The target is a mannose-6-phosphate isomerase type II C-terminal domain-containing protein from an unclassified Pseudomonas: MANEFFHAASTAPQGLCQHTWGTSLALEESPRHCLVKVTIAPGQGLPAHYHQHRSKRLLVLSGILHVDIDGQVHRLRAGEGLGVALEQVHAMNNPSVAPVQFYEIQSGDYFGAEDVTFV

The starting design is a 68-residue minibinder: VKESILVELLFVIIEYIARISATNNRRRNRTTRRRKTTITAIIEIIIYLAFKIVIKIIKKREKKKRRK

Computed backbone of the complex, before any changes:
């Protein structure tokens, strides 16, 4: 069997989605859980949005991630994380000059791209 | 719902391991607090493996629970 462990430590392109703000890579999927590795390019981010079908837990791997929830900005360094509940509005930004990489554990019953509502 | 609790417990463990990794790099902290910006590649791999293992355990427990 192929050992996906070594590919997950590299920038292997399987399940890779490119965005204007960076990239996301689905590393492991199941019916109710998904592990995604996200990179946000310097000075980029995602505007405030929420999901109706998934919650998220974030864990920063490198760089610094700013997460705006409920009018409060959380600055997350490597090893730090937080959770985002269903229908909870959040924005994510990388104001630094280096990329930020983090794991995103998504939990729910639908992970399609259309389950995003921008505010 | 119950599967979400198990995943949350997994994430608590993963966050703890990641925090230990960041703390172990902290012996340079007096002058290099900004150096806590990267988890080592080995620890990143360990976290990924822990996630895969716990997800497999959750899938097995879901199958057993559906029998009941």
């Amino acid at each position: 069997m192929a050992n996906e462990f070594f590919h997950a430590a590299s920038t292997a392109p399987q399940g890779l989605c490119q965005h204007t703000w960076g990239t996301s890579l689905a590393l492991e999927e199941s019916p109710r859980h998904c592990l995604v590795k996200v990179t946000i390019a310097p000075g980029q981010g995602l505007p405030a949005h929420y999901h109706q079908h998934r919650s998220k837990r974030l864990l920063v791997l490198s760089g610094i991630l700013h997460v705006d929830i409920d009018g409060q900005v959380h600055r997350l360094r490597a090893g730090e994380g937080l959770g985002v509940a269903l229908e909870q509005v959040h924005a994510m930004n990388n104001p630094s000059v280096a990329p930020v990489q983090f794991y995103e554990i998504q939990s729910g019953d639908y992970f399609g791209a259309e389950d995003v509502t921008f505010v | 719902v119950k599967e979400s609790i198990l995943v949350e417990l997994l994430f608590v463990i993963i966050e703890y391991i990641a925090r230990i990794s960041a703390t172990n790099n902290r012996r340079r902290n007096r002058t290099t607090r900004r150096r806590k910006t990267t988890i080592t590649a080995i620890i990143e791999i360990i976290i990924y493996l822990a996630f895969k293992i716990v997800i497999k355990i959750i899938k097995k427990r879901e199958k057993k629970k559906r029998r009941k």

The binder lays two helices across the target's strands. Their hydrophobic residues, notably F11 and F51, cover a patch formed by the target's L35, L59, L61, Y103 and I105. Around it, binder E15, E44 and K52 form salt bridges with target R57, K37 and E28, respectively.

All structures and binding effects described here are computed, not measured. Each mutant is compared with the reference, the best design so far.

## Mutant 1: V7I and E15Q

With V7I and E15Q, the binder is predicted to bind more weakly. In the first helix, V7 touched the target's H33 and E15 paired with its R57. Neutral glutamine cannot keep that salt bridge, but the mutant's placement is too uncertain to assign a cause. Neither mutation is kept.

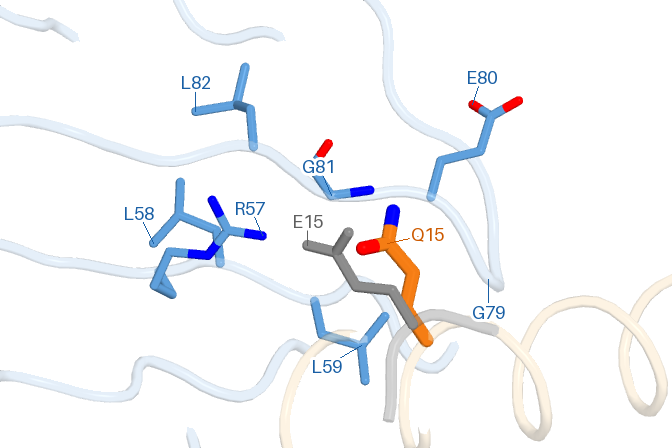
E15Q beside target R57, L59 and G79, with the old side chain gray, the new one orange and target residues blue. Each close-up shows one of several predicted models, with close polar atoms joined by dashes; the text follows the consensus of the predictions, so the two can differ.

## Mutant 2: Y48R

The Y48R mutant is predicted to bind more tightly. Tyrosine, in the second helix, lay against the target's L27 and L35. Arginine keeps the L27 contact, hydrogen-bonds to that residue's backbone and forms a salt bridge with target E28. These polar bonds probably outweigh the contacts lost as the binder shifts position. This becomes the reference.

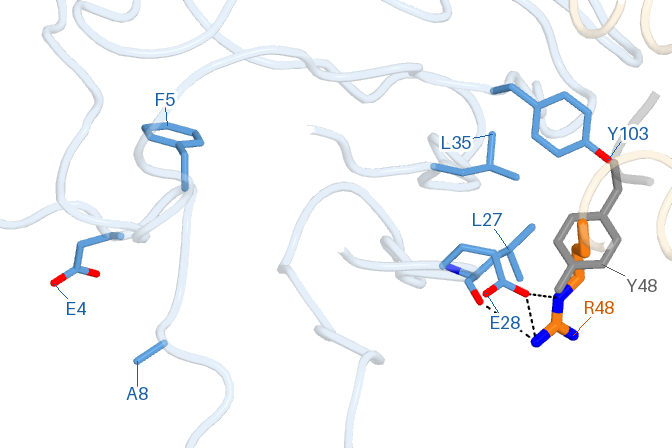
Y48R with target L27, E28, L35 and Y103.

## Mutant 3: K60E

K60E leaves predicted binding about the same. Neither lysine nor glutamate at this second-helix position steadily touches the target. A salt bridge appears elsewhere, between binder E3 and target R32, without evident benefit. The reference stands.

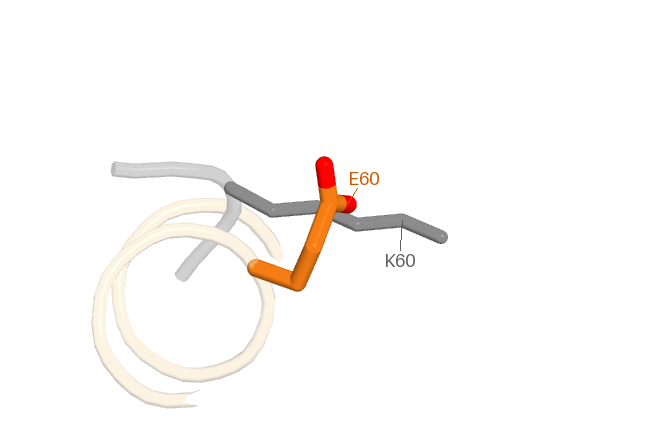
K60E, with no target residue close enough to draw.

## Mutant 4: I47V and E62Q

Together, I47V and E62Q make little predicted difference. The smaller valine still reaches the target's Y103, while glutamine gives up the salt bridge from E62 to target R32. That pairing, near the end of the second helix, seems dispensable. The mutations are dropped.

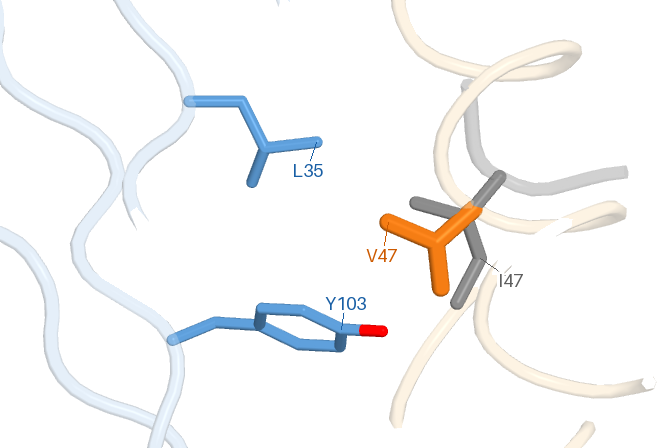
I47V beside target L35 and Y103.

## Mutant 5: R26Q

R26Q is predicted to bind about as tightly as the reference. In the first helix, R26 touched the target's A78 but sat near its like-charged R77. Glutamine removes both the contact and the repulsion, which may cancel out. R26 stays.

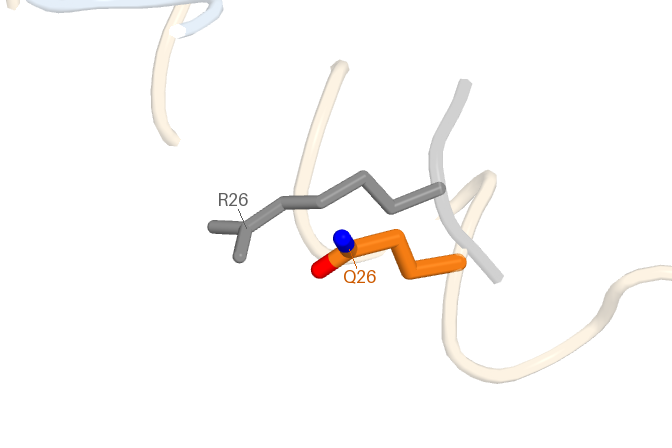
R26Q, with the old binder overlaid on the new pose and no target residue close enough to draw.

## Mutant 6: F51H and E62D

Combining F51H with E62D gives a design predicted to bind much more weakly. F51 nestled among the target's E28, H33, C34 and L35, and E62 paired with its R32; the mutant cannot be placed reliably. Since mutant 4 tolerated losing that salt bridge, the smaller, more polar ring at 51 is the likelier cause. Both are discarded.

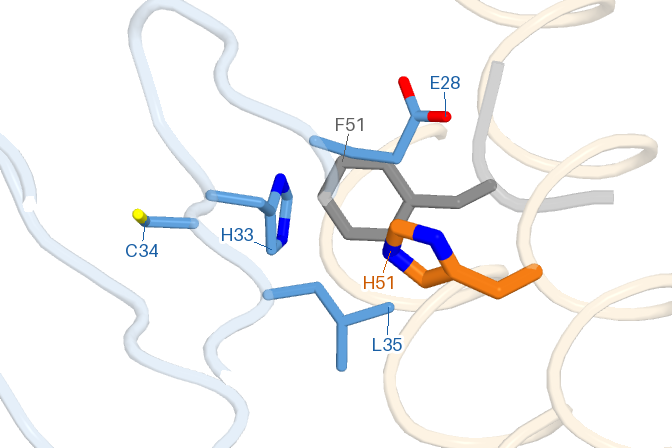
F51H among target E28, H33, C34 and L35.

## Mutant 7: E15Q and A18V

The pair E15Q and A18V is predicted to bind more tightly. Q15 trades the salt bridge with target R57 for contact with L59 and a hydrogen bond to the G79 backbone. Where A18 touched the target's Y103, the bulkier valine meets its L61 and G79, plausibly fitting more snugly. Either mutation could be responsible, and both enter the reference. E15Q, also present in mutant 1, is evidently acceptable in this setting.

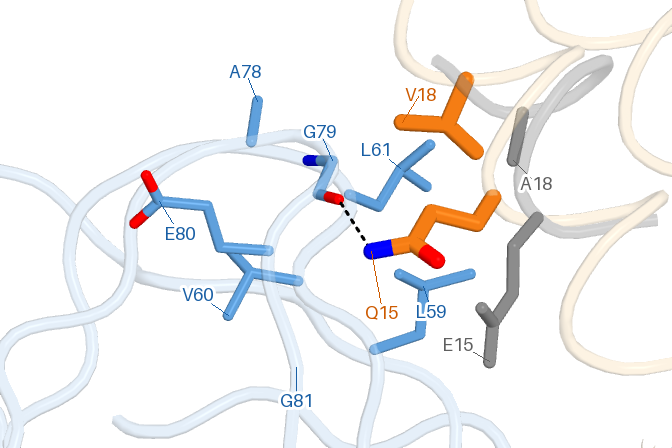
A18V and E15Q near target L59, L61 and G79, with the old binder overlaid on the new pose.

## Mutant 8: S4E and V7I

Adding S4E and V7I yields a binder predicted to bind more tightly. Position 4 makes no lasting target contact before or after, and I7 rests on the target's H33 as valine did. The contacts do not explain the gain. Both are carried forward, so the reference now holds both mutations of mutant 1 in a different background.

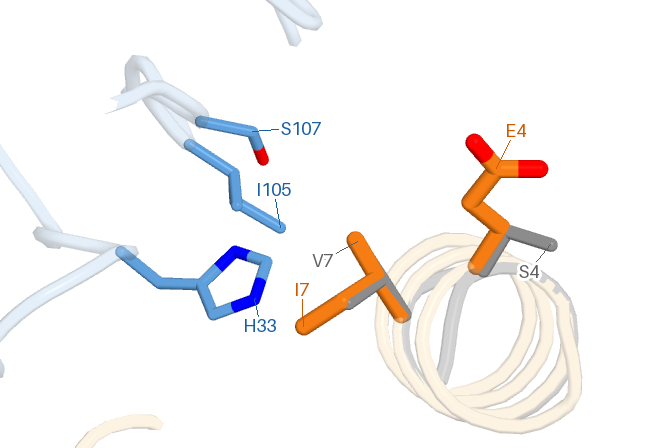
V7I and S4E with target H33, I105 and S107.

## Mutant 9: R48E

After R48E, the design is predicted to bind far more weakly. Arginine bonded to the target's E28 and the backbone of L27, and no trustworthy arrangement emerges without it. Glutamate cannot donate that hydrogen bond and would probably repel E28. R48 is retained.

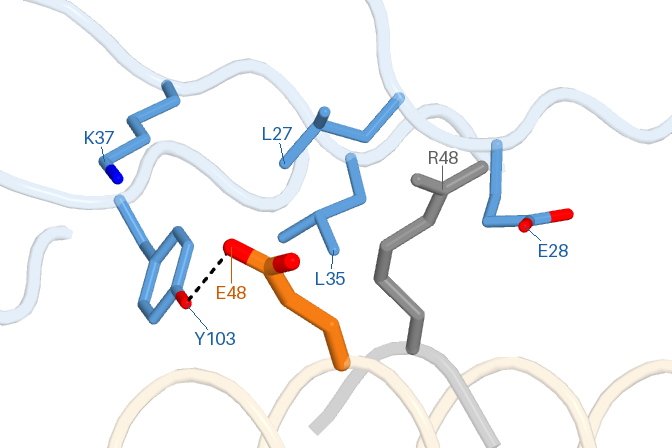
R48E near target L27, E28 and K37.

## Mutant 10: E8D

E8D is predicted to bind more tightly. Both acids form a salt bridge from the first helix to the target's R57, but with aspartate, binder I7 also touches R57. The shorter side chain may draw that arginine closer to the helix. D8 joins the reference.

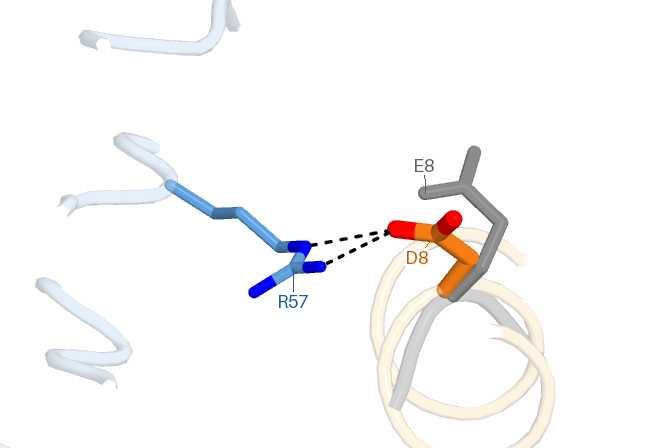
E8D beside target R57.

## Mutant 11: I14M and K52R

A mutant carrying I14M and K52R is predicted to bind more tightly. I14 touched the target's L59; the longer, flexible methionine also reaches Y103 and I105. R52 preserves lysine's salt bridge with target E28. Elsewhere, binder I7 gains contact with target I105, and Q15 loses its hydrogen bond. Fuller coverage of the hydrophobic patch is a plausible reason, though neither mutation is tested alone. Both are kept.

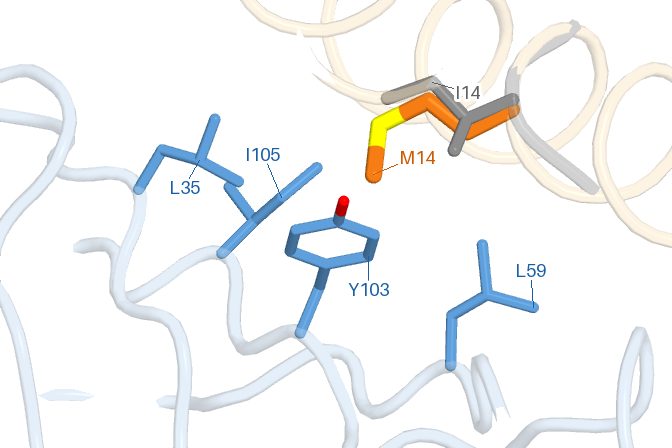
I14M with target L35, L59, Y103 and I105.

## Mutant 12: A22K

Predicted binding hardly changes with A22K. Alanine only grazed the target's A78, and lysine leans against it more fully, but this peripheral contact apparently adds little. The reference keeps A22.

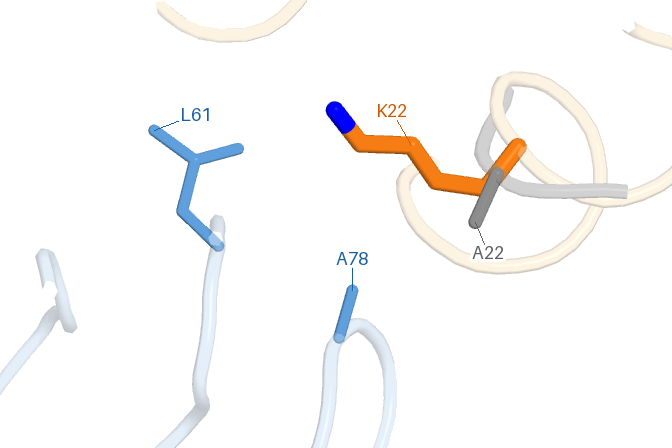
A22K near target L61 and A78.

## Mutant 13: F11R and E44R

With F11R and E44R, the binder is predicted to bind much more weakly. F11 spanned the target's R57, L58, L59, G81 and I105, whereas arginine touches only R57. At 44, arginine loses the hydrogen bond to target Y103 and replaces a salt bridge to K37 with a like-charge encounter. Either change could be costly, and neither is kept.

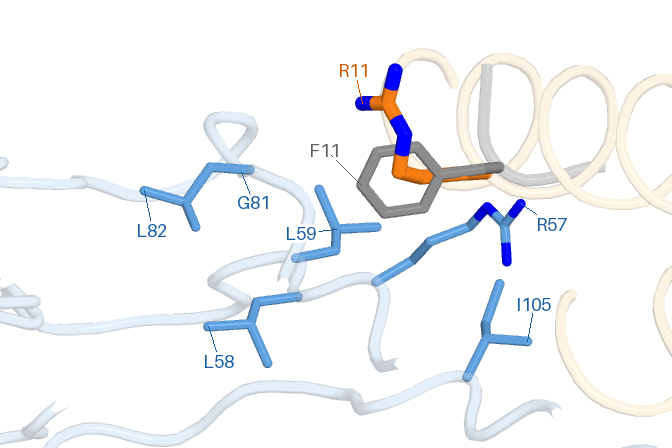
F11R among target R57, L58, L59, G81 and I105.

## Mutant 14: E44M and R52F

E44M together with R52F is predicted to bind far more weakly. Methionine still touches the target's L27 and K37 but forms neither the K37 salt bridge nor the Y103 hydrogen bond. F52 loses hold of target E28. Hydrophobic side chains seem poor substitutes for these charge pairs, though their separate costs are unknown. The reference is unchanged.

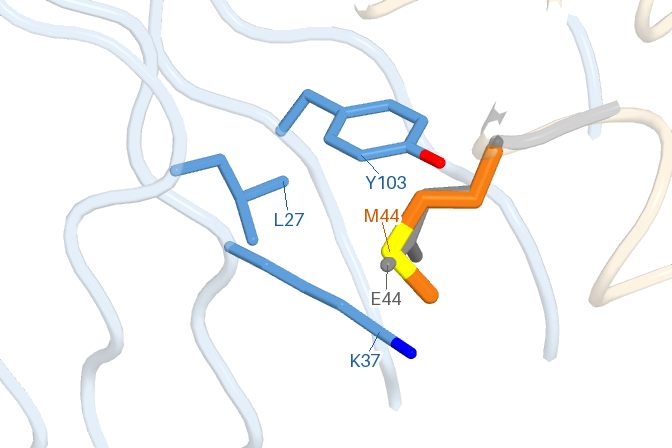
E44M beside target L27, K37 and Y103.

## Mutant 15: F51K and I58W

The F51K and I58W mutant is predicted to bind much more weakly. Lysine bonds to the target's E28 and the E29 backbone but abandons H33, C34 and L35. I58 brushed target R32 and H33, while tryptophan lies against P31. The new contacts probably cannot replace the phenyl ring's fit, although W58 may also contribute. Both are set aside.

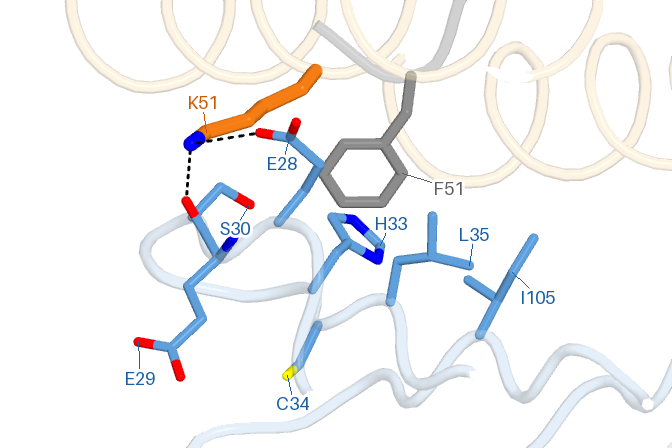
F51K near target E28, E29, H33, C34 and L35.

## Mutant 16: V18H

V18H is predicted to bind more weakly. Valine fitted against the target's L61, A78 and G79. Histidine gains a hydrogen bond to the L61 backbone but loses G79, suggesting that a compact nonpolar group suits this spot better. V18 remains.

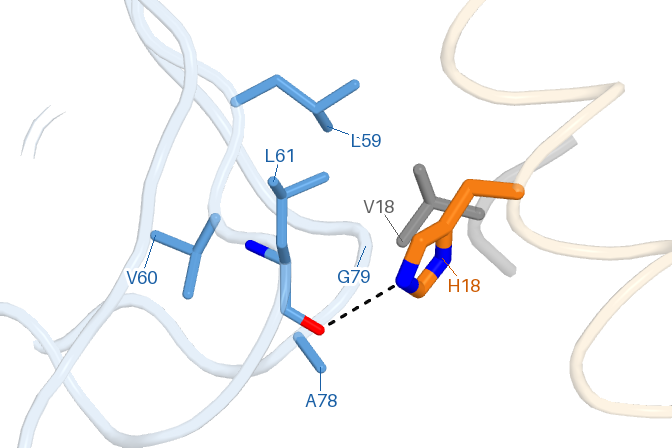
V18H among target L61, A78 and G79.

## Mutant 17: E44K and F51M

Introducing E44K and F51M gives a design predicted to bind far more weakly. K44 loses glutamate's contacts with target L27, K37 and Y103 and places a positive charge near K37. M51 touches the same residues as phenylalanine, which points toward position 44 without clearing methionine. Neither is adopted.

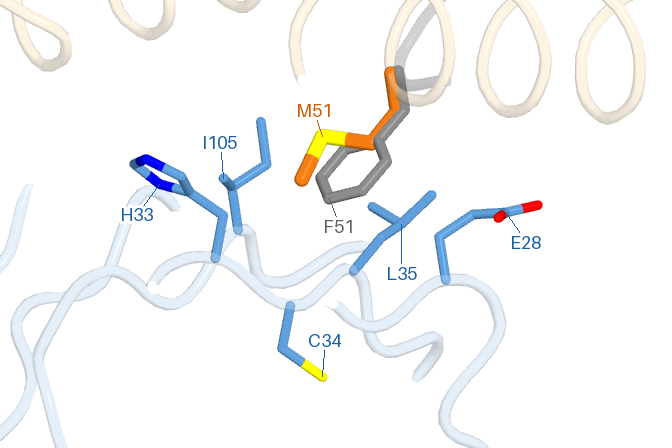
F51M among target E28, H33, C34 and L35.

## What the target wants

The best design is mutant 11: VKEEILIDLLFVIMQYIVRISATNNRRRNRTTRRRKTTITAIIEIIIRLAFRIVIKIIKKREKKKRRK

It carries S4E, V7I, E8D, I14M, E15Q, A18V, Y48R and K52R. It is predicted to bind much more tightly than the starting design, with a confidently modelled interface.

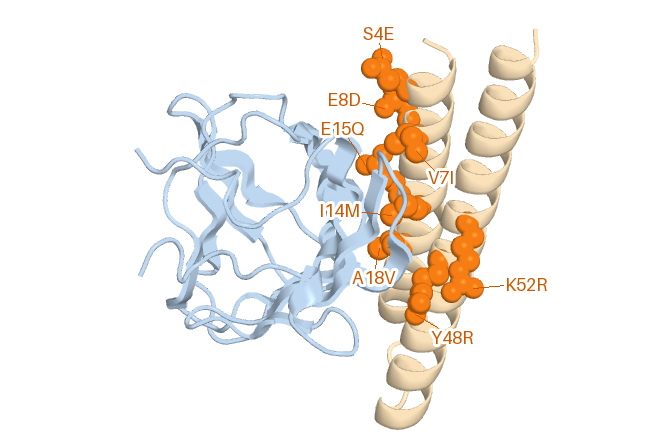
The final complex, with the target pale blue, the binder pale orange and side chains that differ from the start as orange spheres.

The predictions favor a hydrophobic center: binder F11 and M14 over the target's L59 and I105, F51 against its H33, C34 and L35, and compact V18 beside its L61. Around that center they favor complementary charges: a short acid at binder position 8 for target R57, glutamate at 44 for K37 and Y103, and positive side chains at 48 and 52 for E28. Binder positions 22, 26, 60 and 62 appear more forgiving.

They disfavor an acid at 48 and histidine at 18. Replacing F11, E44 or F51, or putting phenylalanine at 52, also looks risky, although those changes were only tried in pairs. An added hydrogen bond or salt bridge is not expected to help if it costs a good nonpolar fit.